The surface covered by the binder was a mostly helical stretch of the target, together with neighboring loops and strands, where hydrophobic side chains lay among several arginines and a glutamine. The target was a polyketide cyclase/dehydrase/lipid transport protein from Actinomycetes, and the binder was a nanobody (VHH).

Target sequence: MTATGSATLLIDAPRARVREVLLDALSLPSWNSAFLSLAGPAAATLEAEYRITVRPGLKGTFAYEAMDPDLIRMVWQVPGFAEIGDWQFGAEGGRTLVRHDFTHSGPLAAMLRQAYQGVAGLRLDRLQRRLLSG

Starting nanobody: EVQLVESGGGVVQPGRSLRLSCAASGFTYDNYADHWVRQAPGKGLEWIGNIGSGGSTEYNPSLKSLVTISRDDSTNTLYLQMNSLRAEDTAIYYCARNPLDPENPFIIYWGKGTLVTVSS

Predicted starting complex, target first:
Amino acid sequence: MTATGSATLLIDAPRARVREVLLDALSLPSWNSAFLSLAGPAAATLEAEYRITVRPGLKGTFAYEAMDPDLIRMVWQVPGFAEIGDWQFGAEGGRTLVRHDFTHSGPLAAMLRQAYQGVAGLRLDRLQRRLLSG
Amino acid sequence: EVQLVESGGGVVQPGRSLRLSCAASGFTYDNYADHWVRQAPGKGLEWIGNIGSGGSTEYNPSLKSLVTISRDDSTNTLYLQMNSLRAEDTAIYYCARNPLDPENPFIIYWGKGTLVTVSS
Repeated sequence: MTATGSATLLIDAPRARVREVLLDALSLPSWNSAFLSLAGPAAATLEAEYRITVRPGLKGTFAYEAMDPDLIRMVWQVPGFAEIGDWQFGAEGGRTLVRHDFTHSGPLAAMLRQAYQGVAGLRLDRLQRRLLSG
Repeated sequence: EVQLVESGGGVVQPGRSLRLSCAASGFTYDNYADHWVRQAPGKGLEWIGNIGSGGSTEYNPSLKSLVTISRDDSTNTLYLQMNSLRAEDTAIYYCARNPLDPENPFIIYWGKGTLVTVSS
């Protein structure tokens, strides 16, 4: 069973800065509420393997599947739930149009579908706040 | 203190029907989705369906013809009606409440489960 979410936001930051934040895996828990903690290599590569905690006692893995100039794909899973999350970039200049899409799978995906309404937009808002504050 | 307590499990013959109950207490939220989930021996969790606080239902397509979920708001009790039971329906059946919080979408309150054994 699968579920999806999507949102778009024009962020007042250059693409390079947006990508830098998304590729800083160790800082993801500070703004992406999916993760309580994330541990692994400081350098983000397609070969890097990360361990995550989503809630107390619920642990899993995270990795990047794409690091293209206009697409970053993050994948993570815990028992019963997996997410494929895309971050796509467009409309540059001094600003970046960011589209965030995710797909959920596993037996918990249907249970969580309604709670995930609005999460793509919330994640984009938090990304923007992190970029503009610092 | 929030609590979900399932009841109605037991041994039942193939082909028969069974209704499970889940009593909810201690919750203060008006926006939620209540779910039934089962786990057969040696298997992973299988989502059965849900009912939202407004009464709308959604079902696992593979089980839709065999199950009905309802809720009595006056008693705060969730029900699962299962028909034409088969040996593969033997499982621990859980009720669960999701408070539908986008800040914490992974928060789920679970009952203790009730065992259904379909004898063959």

All structures and all shifts in binding described here were computed, not measured. Residues are numbered sequentially along each chain, without an antibody numbering scheme.

In the starting model, the binder's His35, Val37, Trp47, Ile108 and Trp110 gathered around target Met111. CDR3 laid Leu100, Pro105 and Phe106 on the adjoining surface, while binder Glu58 and Glu103 formed salt bridges with target Arg113 and Arg126, respectively. Each variant was made from the best design so far, called the baseline, and compared with it.

The first variant combined D101V and P105E in CDR3 and was predicted to diminish binding sharply. Binder Asp101 had only grazed target Ala115, whereas Pro105 had rested against Ala115 and Tyr116. The variant could not be placed reliably on the target, so its contacts were unknown. A charged, flexible glutamate plausibly made a poor substitute for a nonpolar ring, though the valine may have contributed.

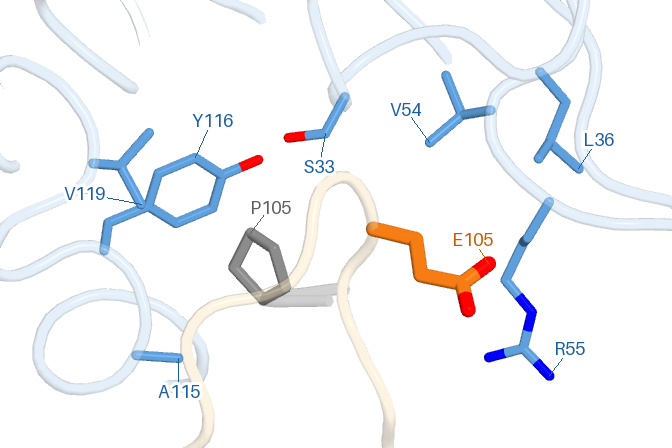
P105E laid onto the earlier design's pose, with the old side chain gray, the new one orange and target residues, including Ala115, Tyr116 and Val119, blue. These views use one predicted model apiece and draw its polar contacts as dashes; only those that persist from model to model count as bonds in the text.

A33R, in CDR1, came out about level with the baseline in the prediction. The alanine had scarcely reached target Gln114, and the longer arginine lay against it. Hydrogen bonds also appeared from binder Glu103 to target Ser33 and from binder Asn104 to target Arg55. These additions brought no clear computed benefit, and the change was not kept.

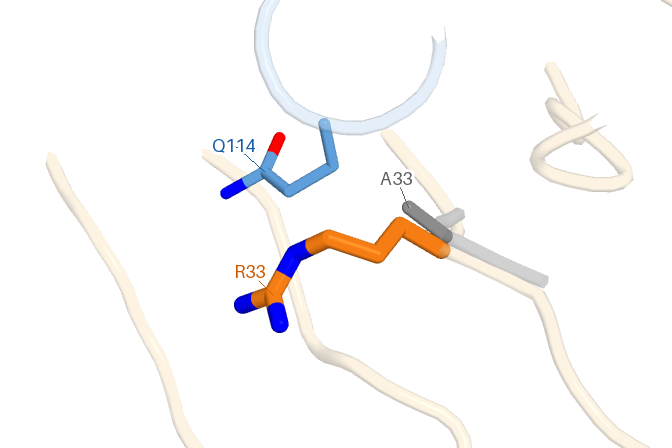
A33R beside target Gln114.

F106M, in CDR3, was predicted to boost binding. The phenylalanine had contacted target Val54, Arg55, Leu58, Val78, Phe81 and Leu112. Methionine retained Phe81 and Leu112 and exchanged the rest for Trp76 and Tyr116, while binder Ile107 settled against target Pro56. A flexible hydrophobic chain may have followed the shape of this pocket better than a rigid ring. The variant became the baseline.

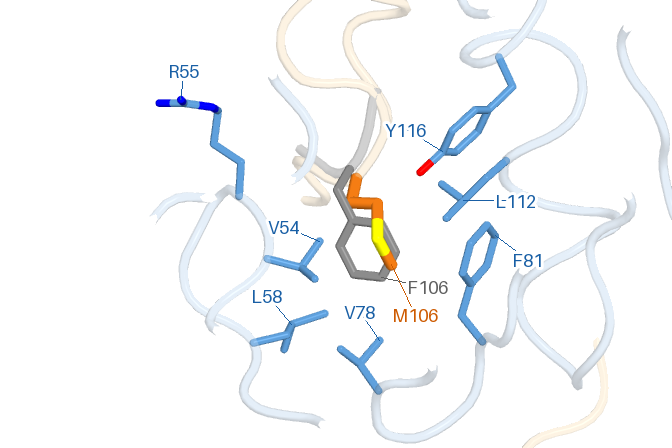
F106M among target Val54, Arg55, Leu58, Val78, Phe81, Leu112 and Tyr116.

The calculation strongly disfavored N98D with P105K, both in CDR3. Binder Asn98 had brushed target Leu112 and Ala115, and Pro105 in this baseline had covered target Ala115, Tyr116 and Val119. No dependable arrangement of the complex emerged. Both changes brought charge next to largely nonpolar residues, so either could have been responsible.

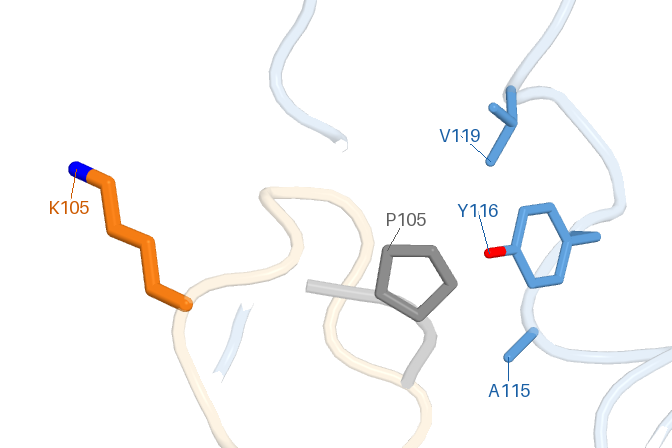
P105K overlaid on the earlier design's pose, near target Ala115, Tyr116 and Val119.

Another CDR3 pair, A96L and D101I, came out far behind in the prediction. Leucine turned a marginal contact with target Met111 into a full one, while isoleucine, like the aspartate before it, hardly met target Ala115. Elsewhere, binder Met106 gained a backbone hydrogen bond to target Arg55 but left Tyr116, binder Ile107 left target Pro56, and binder Trp110 left Met111. The added bulk may have displaced existing packing that was worth more than the new contacts.

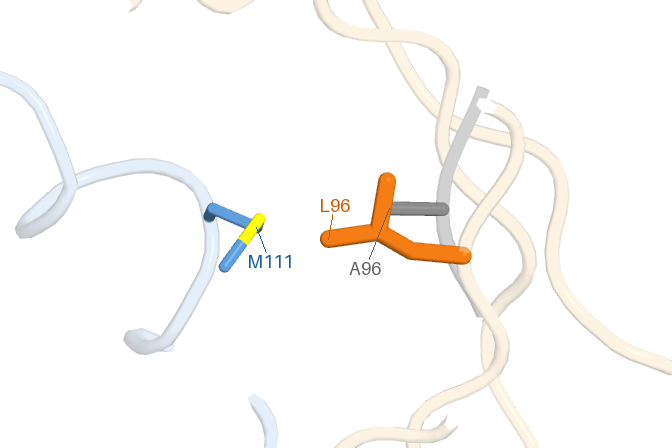
A96L next to target Met111.

On its own, H35W in CDR1 was predicted to diminish binding greatly. The histidine had both pressed against target Met111 and hydrogen-bonded to its backbone. With tryptophan, the model found no convincing way to seat the nanobody. The larger ring system probably did not fit among the binder side chains already surrounding that methionine.

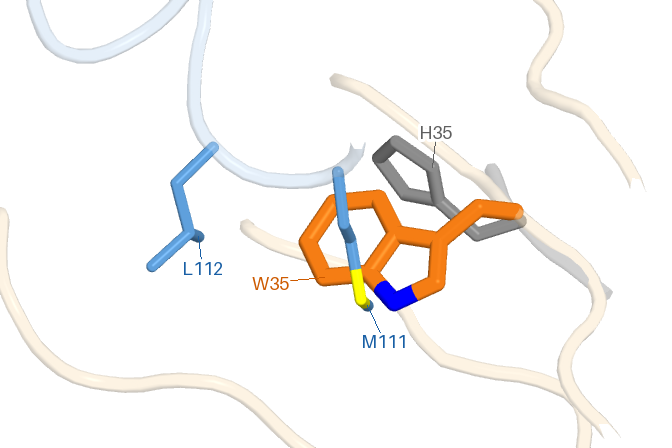
H35W laid onto the earlier design's pose, with target Met111 and Leu112.

A96F together with P105M was heavily disfavored by the calculation. Binder Ala96 had been just within reach of target Met111, and Pro105 had sat on target Ala115, Tyr116 and Val119. The variant's position on the target was uncertain. Both replacements were nonpolar, so charge could not explain this result. Crowding near Met111 or loss of the proline's hold on the loop backbone seemed more likely.

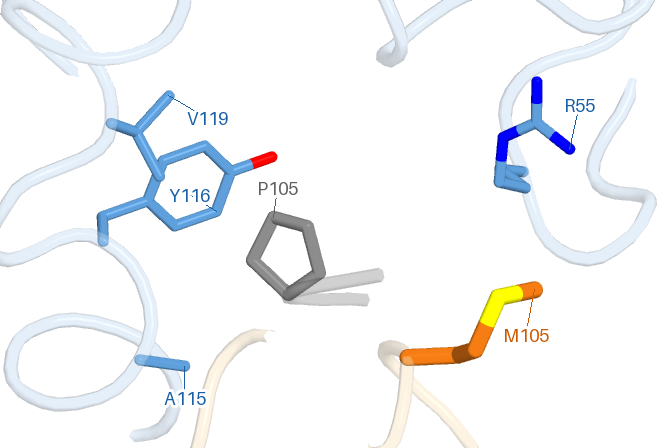
P105M superimposed on the earlier design's pose, with target Arg55, Ala115, Tyr116 and Val119.

Pairing E58L in CDR2 with P105S left the design far behind in the prediction. The changes removed the carboxylate that had paired with target Arg113 and the ring that had lain on target Ala115, Tyr116 and Val119. No new contacts could be assigned with confidence. Small, polar serine would be expected to offer less packing and less rigidity than proline, but its effect was not separated from that of the leucine.

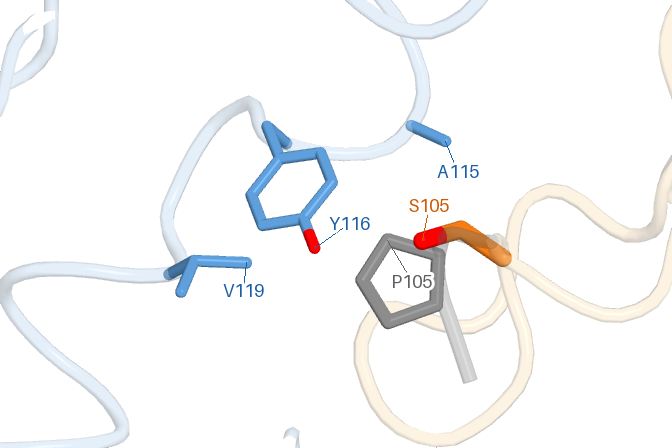
P105S near target Ala115, Tyr116 and Val119.

The calculation disfavored N50Q, in CDR2, combined with P105V. Glutamine hydrogen-bonded to target Gln114, which the shorter asparagine had only skimmed. Valine held on to target Ala115 and Tyr116 but lost Val119, and binder Glu103 came away from target Leu122. The setback was milder than in the earlier variants lacking Pro105, perhaps because compact, nonpolar valine partly imitated the ring.

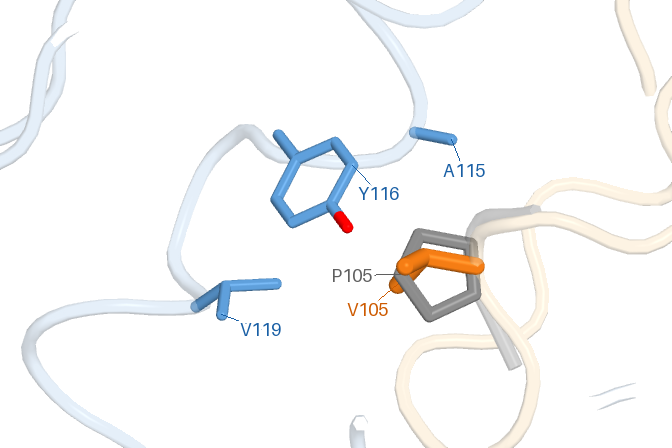
P105V with target Ala115, Tyr116 and Val119.

A variant carrying E58F in CDR2 and I107L in CDR3 came out ahead in the prediction. Phenylalanine gave up the salt bridge to target Arg113 and made no consistent target contact at this stage. Leucine lay on target Pro56 as isoleucine had, and the neighboring binder Met106 picked up target Val78. A better seating of CDR3 could explain the gain, although neither change was tested alone. The salt bridge was evidently dispensable in this combination, and both changes were carried forward.

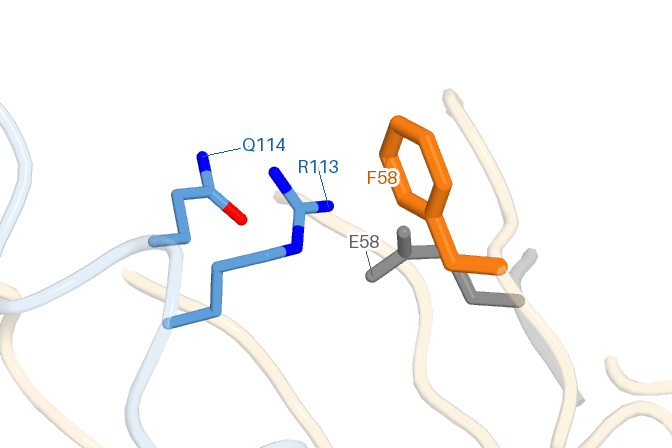
E58F beside target Arg113 and Gln114.

F58D with P105M was predicted to diminish binding by a wide margin. Aspartate restored the salt bridge to target Arg113. Methionine contacted target Tyr116 and Val119, where the proline in this baseline had contacted Ala115 and Tyr116. Recovering the ion pair was therefore not enough, and the loss of the proline's shape and its fit against Ala115 was a plausible cause.

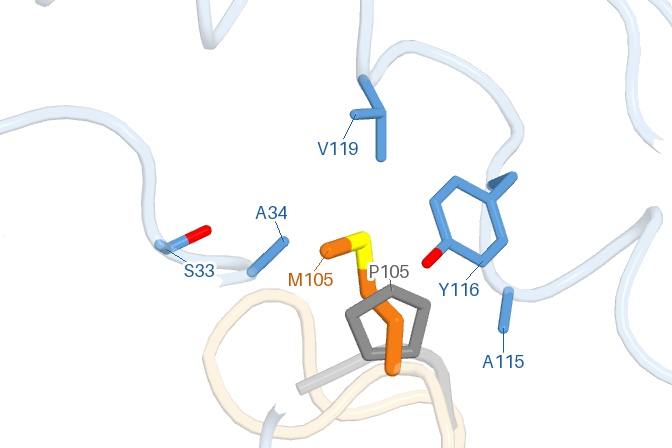
P105M among target Ser33, Ala34, Ala115, Tyr116 and Val119.

Two CDR1 changes, Y29F and A33N, were together favored by the calculation. Binder position 29 had no lasting contact with the target as either residue. Asn33 formed a hydrogen bond to target Gln114, which alanine had hardly reached, while binder His35 lost its hydrogen bond to the target Met111 backbone. An amide can both donate and accept hydrogen bonds and so suits a glutamine partner, but an indirect benefit from Phe29 could not be excluded. Both changes entered the baseline.

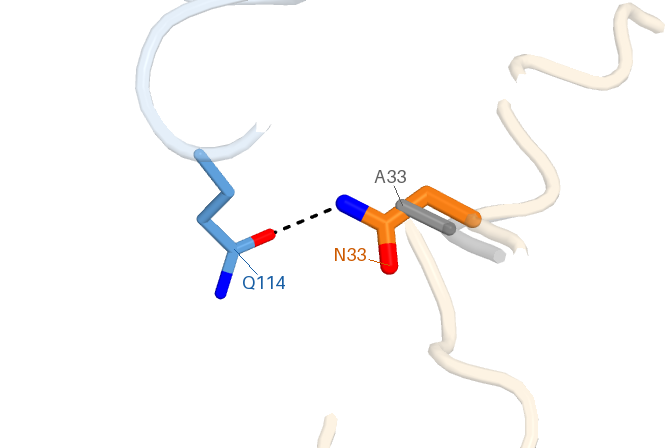
A33N next to target Gln114.

I108Y, in CDR3, came out behind in the prediction. Tyrosine preserved the isoleucine's contacts with target Met111 and Leu112, reached target Leu108, and both touched and hydrogen-bonded to target Arg55. Binder His35 regained its hydrogen bond, binder Leu45 met target Pro107, and binder Ala96 met Met111. In exchange, the binder's Val37, Asn104 and Met106 lost contact with target Met111, Arg55 and Leu58, respectively. The large ring seemed to have shifted the interface into a poorer fit despite the added contacts.

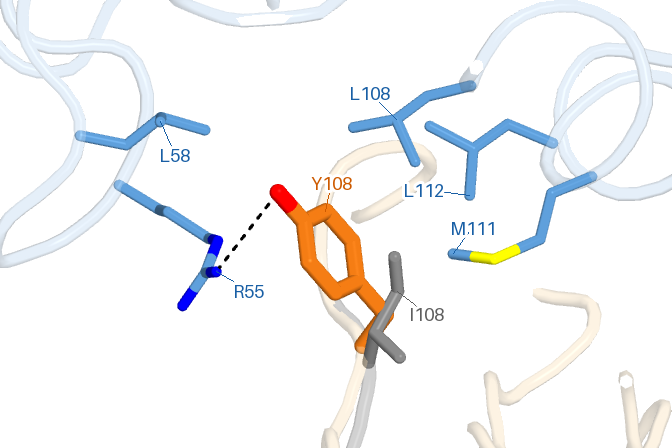
I108Y among target Arg55, Leu58, Leu108, Met111 and Leu112.

The CDR3 change L100F was predicted to diminish binding. Phenylalanine lay on target Gln114 and Ala115 just as leucine had, and the differences appeared farther along the loop. Binder Met106 traded target Leu58 for Arg55, binder Asn104 lost Arg55, and binder Leu107 lost target Pro56. The ring may have nudged CDR3 out of position without finding a new partner of its own.

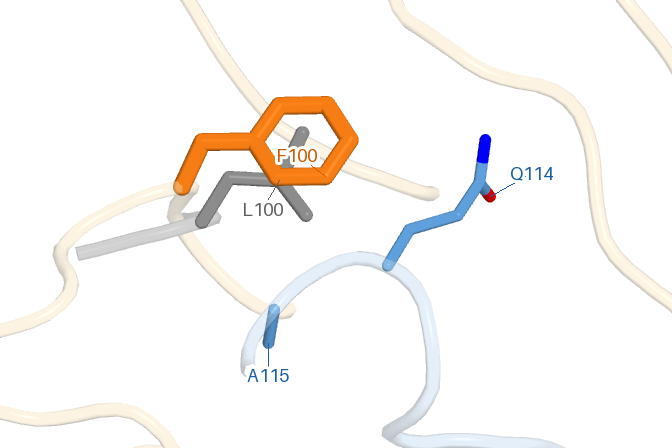
L100F beside target Gln114 and Ala115.

Introducing N98F and P105Y put the design far behind in the prediction. Binder Asn98 had lightly touched target Leu112 and Ala115, and Pro105 had fitted against target Ala115, Tyr116 and Val119. The variant yielded no trustworthy binding geometry. Two aromatic rings were probably more than this part of the interface could accommodate, though their separate effects were unknown.

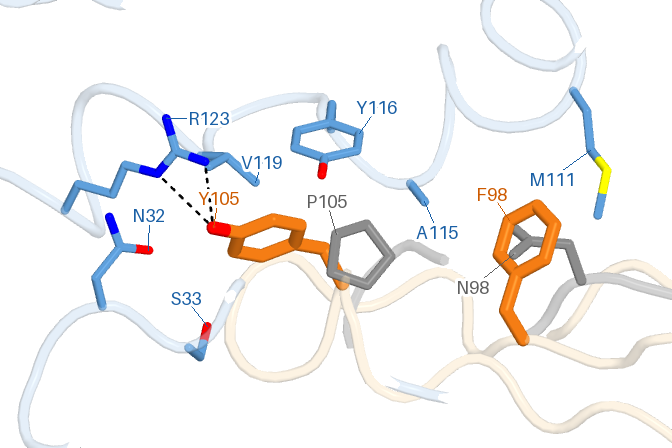
P105Y and N98F with target residues including Met111, Ala115, Tyr116 and Val119.

H35F in CDR1 with P102D in CDR3 was strongly disfavored by the calculation. Binder His35 had leaned on target Met111, and Pro102 had passed lightly over target Ser33, Ala115, Gln117, Val119 and Leu122. The resulting complex was too uncertain to interpret. Phenylalanine lacks histidine's polar ring atoms, and aspartate adds charge while freeing the backbone, so either change might have upset the fit.

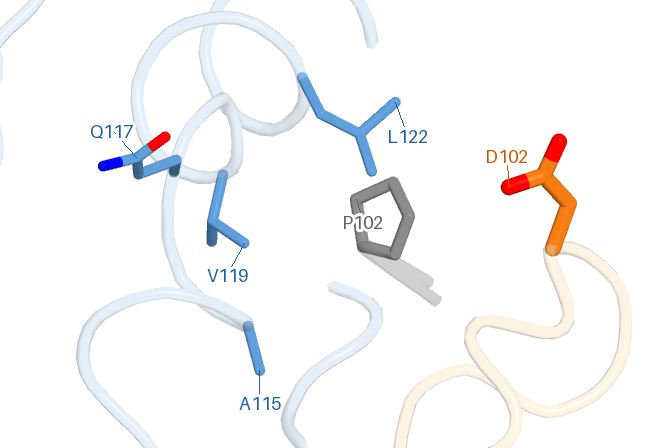
P102D laid onto the earlier design's pose, near target Ala115, Gln117, Val119 and Leu122.

H35L and L100N together were predicted to diminish binding severely. Leucine at binder position 35 still contacted target Met111, but binder Ile108 no longer did. Asn100 made only glancing contact with target Gln114 and Ala115, where leucine had sat firmly. Thinner packing at both sites offered a reasonable explanation, without showing which change mattered more.

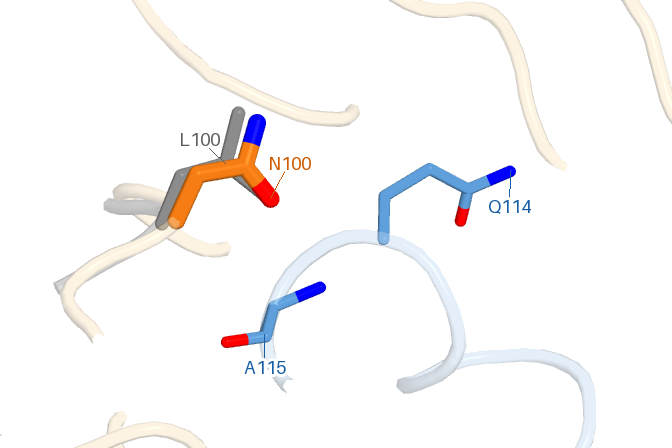
L100N with target Gln114 and Ala115.

N33H, in CDR1, was disfavored by the calculation. Histidine rested against target Gln114 without the hydrogen bond that asparagine had made, and binder Asn50 lost its own hydrogen bond to the same residue. Along with the neutral result for arginine, this suggested that binder position 33 was rewarded for hydrogen bonding to Gln114 and gained little from simply touching it. Asn33 was retained.

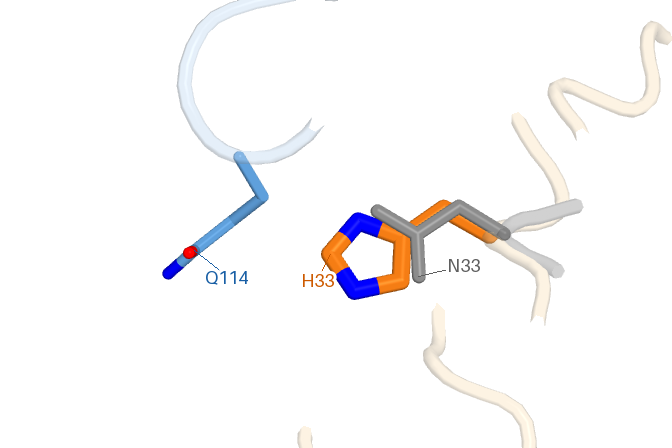
N33H beside target Gln114.

The best design overall carried Y29F, A33N, E58F, F106M and I107L, and it came out far ahead of the starting nanobody in the prediction. Its interface was modelled with confidence, and in that model binder Phe58 lay against target Gln114.

Final nanobody: EVQLVESGGGVVQPGRSLRLSCAASGFTFDNYNDHWVRQAPGKGLEWIGNIGSGGSTFYNPSLKSLVTISRDDSTNTLYLQMNSLRAEDTAIYYCARNPLDPENPMLIYWGKGTLVTVSS

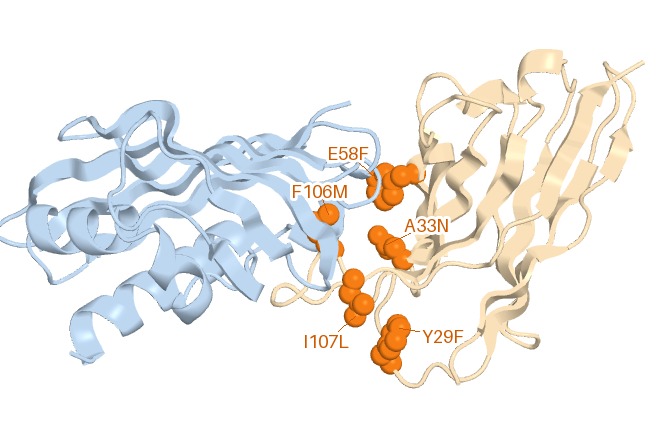
The whole final complex, with the target pale blue, the binder pale orange and the side chains that differ from the start shown as orange spheres.

Taken together, the predictions favored a binder that enclosed target Met111 with His35, Val37, Trp47, Ile108 and Trp110, and that placed a flexible hydrophobic side chain in the pocket lined by target Leu58, Trp76, Val78, Phe81, Leu112 and Tyr116. Methionine at binder position 106 filled that role and was the only gain made by a lone change. Around it, the favored CDR3 had Leu100 on target Gln114 and Ala115, Pro105 on target Ala115, Tyr116 and Val119, and an aliphatic residue at position 107 on target Pro56. The preferred polar contacts were hydrogen bonds from the short amides of binder Asn33 and Asn50 to target Gln114. The salt bridge from binder Glu103 to target Arg126 persisted but was never tested, while the one to target Arg113 was not required.

The predictions argued against larger aromatic residues at binder positions 35, 100 and 108, each of which was disfavored as a single change. Every variant that replaced binder Pro105 or enlarged Ala96 also fell behind, though always with a second change present, and no replacement for His35 was favored. On this surface, the calculation preferred keeping the existing fit around target Met111 and Ala115 to adding contacts through bulk or charge.